Q: What surface does the binder cover? The target is a LytTR family DNA-binding domain-containing protein from an unclassified Chitinophaga, possibly just one domain of it.

Target: MNDILFVEAMENYAAIHVPDRKIITHLTLKMLQEHLPATSFVQPHKSYLVAIDKINSIEGNTLYVGAFQIPVSKYQKEETLQRILHNRFLKR

Starting nanobody: QVQLVESGGGLVQPGGRLRLSCAASGFTSRFVYMQWYRQSPGTERELVAAILVGSGSADYGDSVKGRFTISRDNAKTTVYLEMNSLKPEDTATYYCSARYSGRNYWGRGTQVTVSS

Backbone model:
Amino acid sequence: MNDILFVEAMENYAAIHVPDRKIITHLTLKMLQEHLPATSFVQPHKSYLVAIDKINSIEGNTLYVGAFQIPVSKYQKEETLQRILHNRFLKR
Amino acid sequence: QVQLVESGGGLVQPGGRLRLSCAASGFTSRFVYMQWYRQSPGTERELVAAILVGSGSADYGDSVKGRFTISRDNAKTTVYLEMNSLKPEDTATYYCSARYSGRNYWGRGTQVTVSS
Repeated sequence: MNDILFVEAMENYAAIHVPDRKIITHLTLKMLQEHLPATSFVQPHKSYLVAIDKINSIEGNTLYVGAFQIPVSKYQKEETLQRILHNRFLKR
Repeated sequence: QVQLVESGGGLVQPGGRLRLSCAASGFTSRFVYMQWYRQSPGTERELVAAILVGSGSADYGDSVKGRFTISRDNAKTTVYLEMNSLKPEDTATYYCSARYSGRNYWGRGTQVTVSS
């Protein structure tokens, strides 16, 4: 769980990215959100869940997570940025 | 080499005002966020304010909302903490911190003392 970088939704499955490999599951992003710590993940795009602590940088509409570039949709951008910012104030 | 240098601390009376600065150097790209922490002897560090450097969006700890304002300069290498309506409980060492390239960096701190 602490190793998860991000989750990517595909047509019939989700890919859970961890360092050096990915795990395939038939769970949806919504179902995965229900099992993941809500305070540790953000959904910048309908097809992605991203671990906040694994974000390397934010430039324009792109989150950089390891070697991956994750899009931030215009509709979710403000909420995504606020979630990242507010995470700094949560006790864990 | 990455460095954060705080300045602007001092002694003020209750109700007074101070402006802290944190200058960042040795960075080649923008930070994700910069933030101010404070710590009094015998307590845990408290996150006071944070700003997303790119957008300028800011948030605050409950104890300082409405009194403190975090901002950044146009070059986005310096952040400020404008502290108004200061109270004795605001007395602390204030530390600047930045998230850059997956790591957190810290300054050495600047002392703020609010005393009548």

A: It covers two stretches of the target: D53 to I58, which runs from helix into strand, and a helical patch from L81 to F89. Every structure and outcome here is computed, so even plausible effects on binding are unmeasured. Numbering is sequential along each chain, with no antibody scheme.

Q: What does Y33G+A50P+I51L+S101D do to the nanobody in the first round?

A: It is predicted to be damaging, and no reliable pose emerges. Originally, binder Y33 hydrogen-bonds to and lies against target R88, and A50 meets target F89, while I51 and S101 only graze the target. Losing the tyrosine or putting proline in a strand could each be costly, but the mutations cannot be separated.

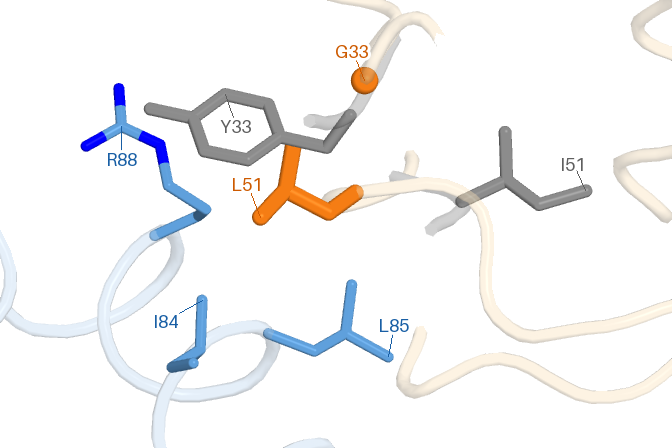
I51L and Y33G laid onto the earlier pose near target I84, L85 and R88, with old side chains gray, new ones orange and target residues blue. Dashes in these pictures mark polar contacts in a single prediction; the text goes by what most predictions agree on, which may be fewer bonds.

Q: And V32G+D59F?

A: Predicted binding is reduced, with the pose left uncertain. Binder V32 rests on target S57 and I58, while D59 lies against target L85 and F89 and hydrogen-bonds to H86. Glycine removes one side chain and phenylalanine cannot make that bond, so either may matter.

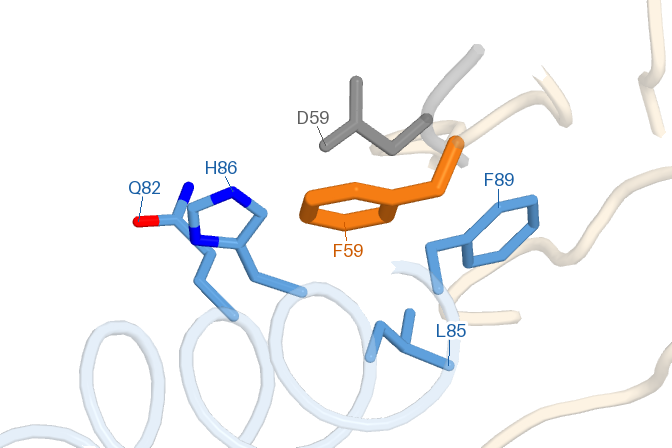
D59F beside target Q82, L85, H86 and F89.

Q: How does S101A+G102S fare?

A: It is predicted to be tolerated, without benefit. Both CDR3 positions previously just brush target N56. Now S102 hydrogen-bonds to it, and binder R30 gains packing and a hydrogen bond with target Y64, yet the design stays about level.

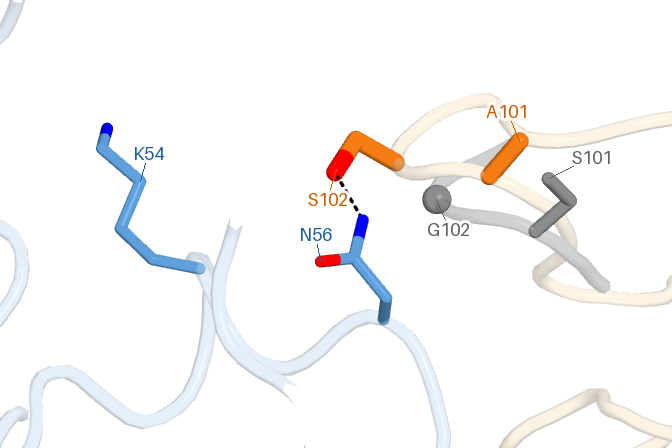
G102S and S101A near target K54 and N56.

Q: What about V32A+Y33E+L52K+A58L?

A: This is expected to reduce affinity and gives no dependable pose. It shrinks binder V32, replaces the tyrosine against target R88, and puts a charge where L52 meets the hydrophobic target residues L81 and L85. A58 has little contact to lose. No single cause can be assigned.

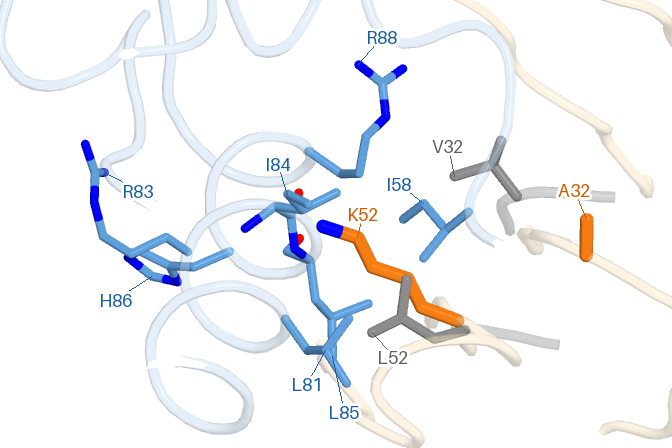
L52K and V32A laid onto the earlier pose near target I58, L81, L85 and R88.

Q: What does D59T do alone?

A: The mutation is predicted to be damaging, and the binder cannot be placed with confidence. Threonine is neutral and branched, and may not reproduce the aspartate's hydrogen bond to target H86 or its fit against L85 and F89.

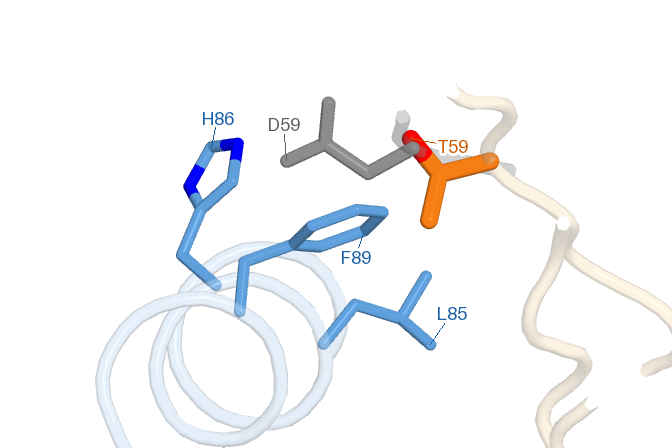
D59T beside target L85, H86 and F89.

Q: And G102S by itself?

A: Predicted binding is essentially unchanged. Serine again turns a glancing contact with target N56 into a hydrogen bond, which perhaps only replaces one with water.

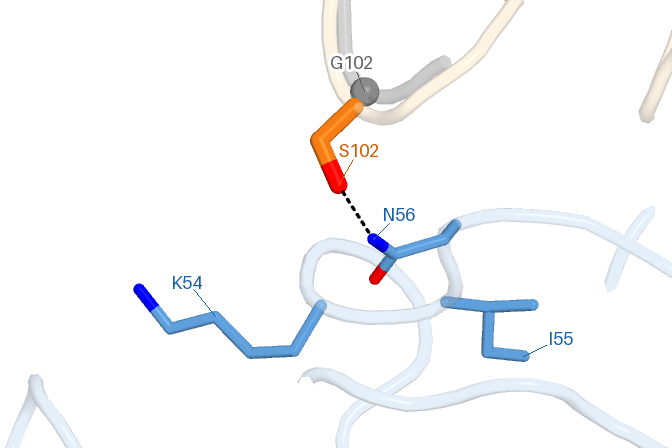
G102S near target K54, I55 and N56.

Q: What happens with D59N+R99K?

A: The pair is expected to reduce affinity, leaving no trustworthy pose. Asparagine keeps the shape of binder D59 but drops its charge near target H86. Lysine keeps the charge of R99 but alters the group that hydrogen-bonds to the backbone of target D53. Either could be responsible.

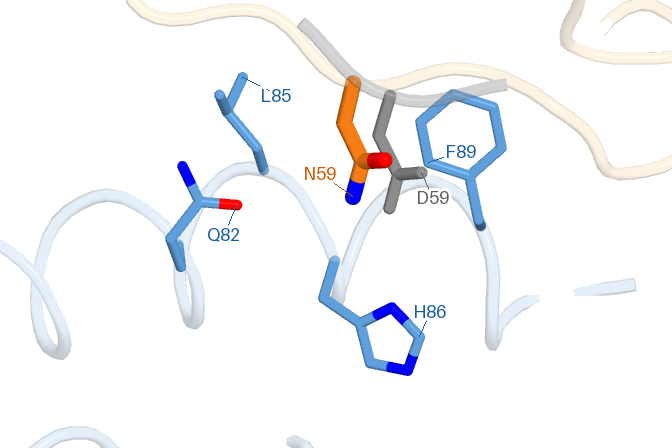
D59N beside target Q82, L85, H86 and F89.

Q: How about D59S?

A: Predicted binding is reduced, again without a settled pose. With both serine and threonine falling short, a small hydroxyl side chain seems a poor substitute for the carboxylate beside target H86.

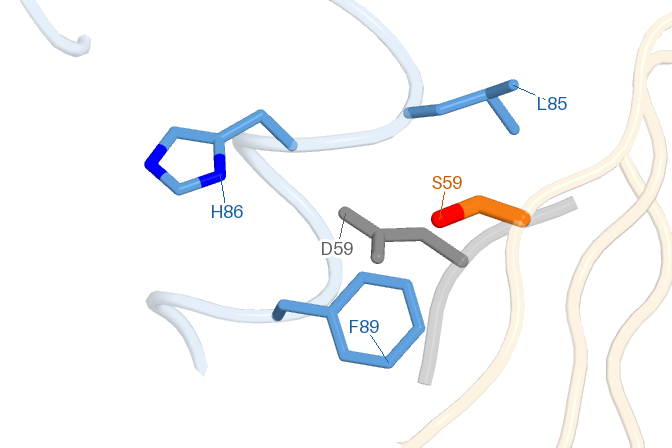
D59S beside target L85, H86 and F89.

Q: What does R99L do?

A: It is predicted to be damaging, and the pose becomes unreliable. Leucine's side chain cannot hydrogen-bond to the backbone of target D53, which suggests that the arginine helps anchor CDR3.

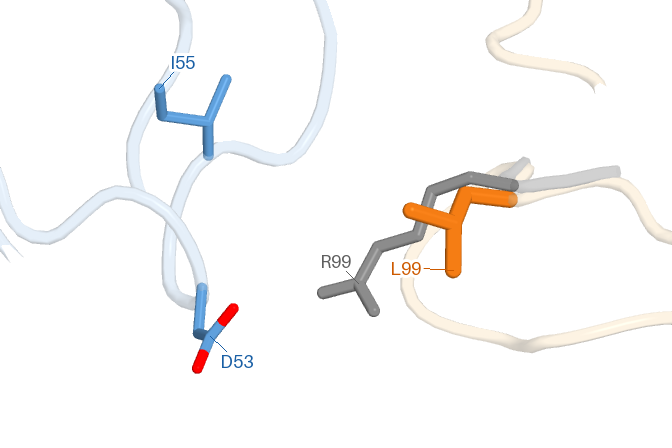
R99L laid onto the earlier pose near target D53 and I55.

Q: And L52G?

A: Predicted binding is reduced, with no clear placement of the binder. Glycine removes the side chain covering target L81 and L85, probably leaving a gap over that hydrophobic surface.

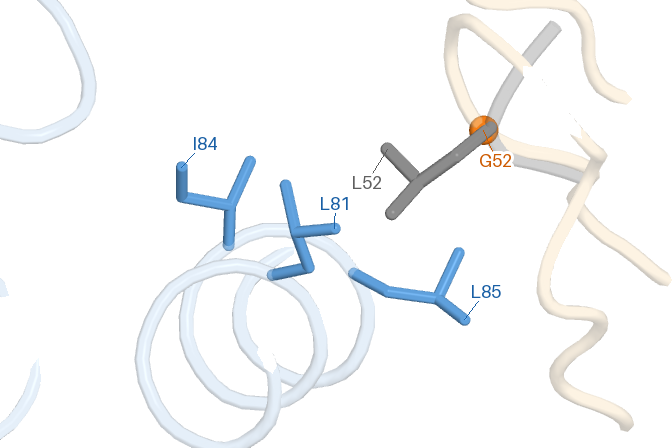
L52G laid onto the earlier pose near target L81, I84 and L85.

Q: What about S57L in the binder?

A: It is expected to enhance affinity, and replaces the starting nanobody as the best design so far. Serine only skims target Q82 and L85, whereas leucine settles against both and reaches L81, probably burying more of the helix's nonpolar face.

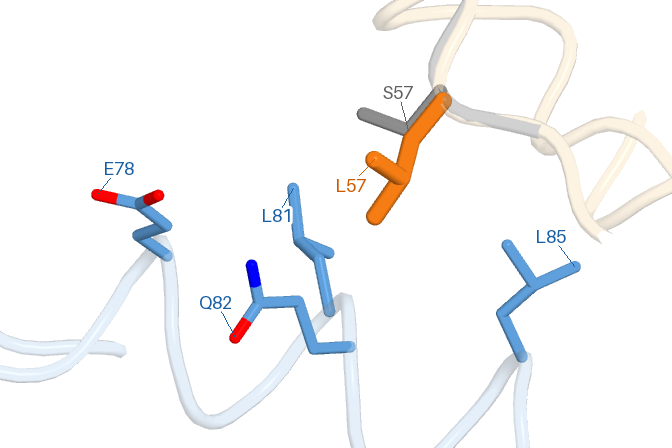
S57L near target E78, L81, Q82 and L85.

Q: With L57 in place, what does V32L do?

A: Predicted binding is improved, so this is carried forward too. Leucine keeps the valine's contacts with target S57 and I58 and extends to I55. Its extra length appears to fill more of this partly hydrophobic site.

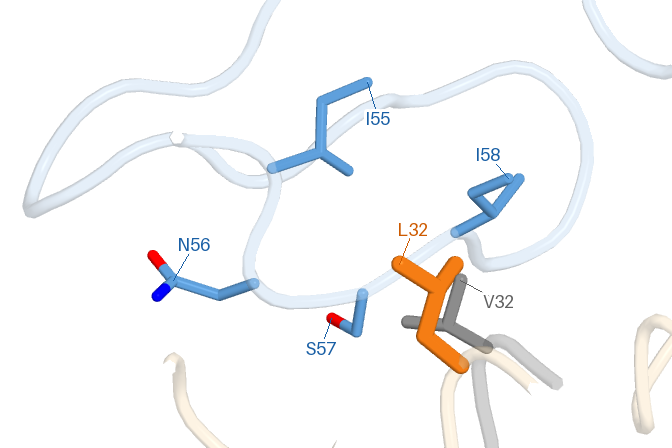
V32L near target I55, N56, S57 and I58.

Q: How does Y33I+S101R+G102V+N104D compare with that design?

A: The combination is predicted to be advantageous and becomes the best design so far. Binder I33 loses the tyrosine's hydrogen bond but still lies against target R88, and D104, at a position with no steady contact before, forms a salt bridge to that arginine. V102 now rests on target K54, while R101 only brushes N56, as serine did. These gains may outweigh a new closeness between the positive charges of binder R99 and target R88, though no mutation can be credited alone.

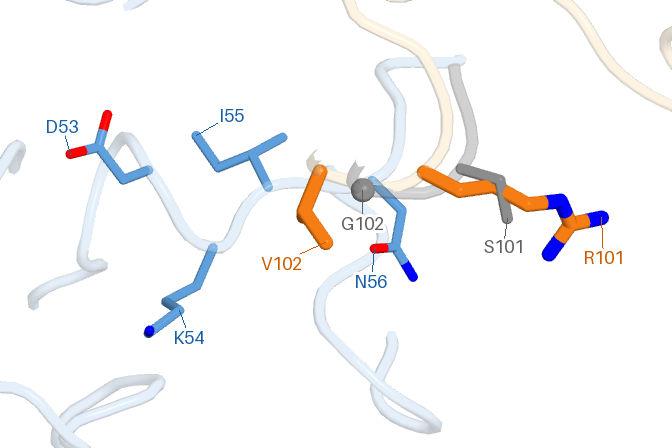
G102V and S101R near target D53, K54, I55 and N56.

Q: Building on that, what about I33Q+L57W+A58T+D59V?

A: It is predicted to be severely damaging, and no convincing pose remains. Binder I33 against target R88 turns polar, L57 on the helix becomes much bulkier, and D59 loses the group that bonds to target H86. A58 is marginal to the interface. The earlier results at position 59 make D59V a suspect, but it is not isolated.

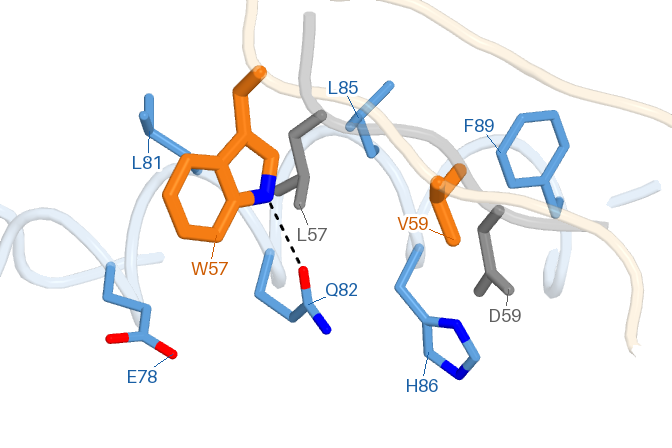
L57W and D59V near target L81, Q82, L85, H86 and F89.

Q: And L57G?

A: Predicted binding is greatly reduced. The leucine's packing on target L81, Q82 and L85 dwindles to a faint touch on L85, and the binder shifts. Binder L32 leaves target I55 and S57, and R99 loses its bond to target D53. New contacts with target E59, Q82 and L85 do not compensate, suggesting that L57 helps hold the whole pose.

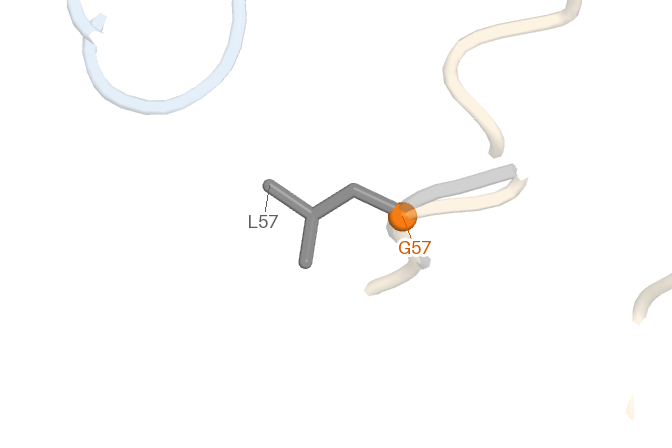
L57G, with the old binder laid onto the new pose and no target residue close enough to draw.

Q: What does F31P+G54E do?

A: The pair is expected to enhance affinity and is kept. Binder position 31 has no steady contact before or after, and E54 gains only a slight touch on target I58. The contacts do not explain the gain, though a change in loop shape or stiffness might.

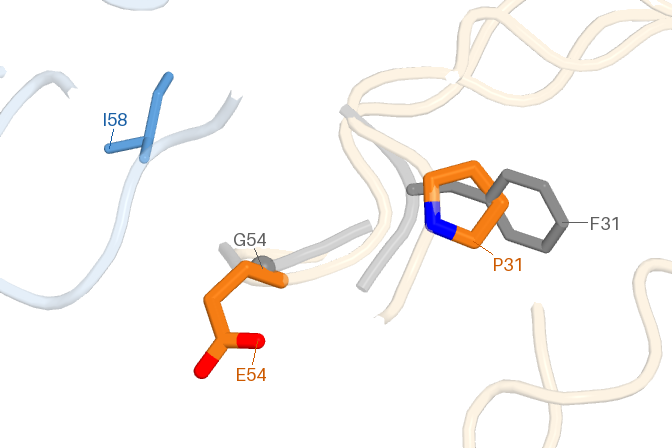
G54E and F31P, with target I58 drawn.

Q: Which design is best overall?

A: That one, carrying F31P+V32L+Y33I+G54E+S57L+S101R+G102V+N104D. Its predicted binding is much improved over the start, and its interface is modelled with confidence.

Final nanobody: QVQLVESGGGLVQPGGRLRLSCAASGFTSRPLIMQWYRQSPGTERELVAAILVESGLADYGDSVKGRFTISRDNAKTTVYLEMNSLKPEDTATYYCSARYRVRDYWGRGTQVTVSS

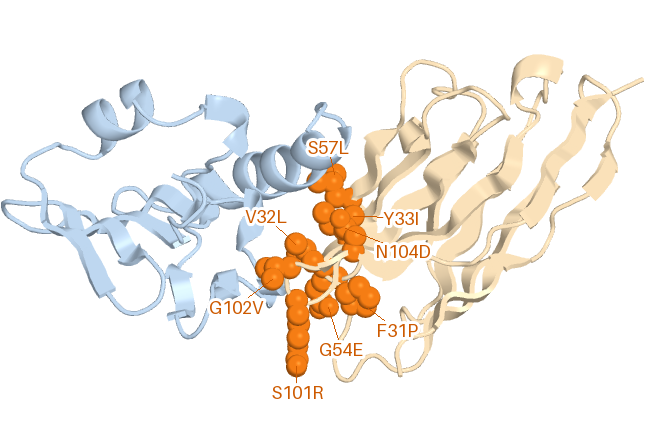
The final complex, with the target pale blue, the binder pale orange and side chains that differ from the start as orange spheres.

Q: What does this target want from a binder?

A: The predictions favor hydrophobic cover on both stretches: binder leucines at 52 and 57 over target L81 and L85, and leucine at 32 against target I55, S57 and I58. Binder L47 and A50 meet target F89, and V102 meets K54. Target R88 is held by packing from I33 and L47, a hydrogen bond from Q35 and a salt bridge from D104, although their separate contributions are untested.

They also favor keeping binder R99 for the backbone of target D53, and aspartate at 59, which still lies against target L85 and F89 even though its H86 bond is not evident in the final model. Avoid glycine at binder 52 or 57, serine or threonine at 59, and leucine at 99. An extra hydrogen bond to target N56 brings no predicted gain.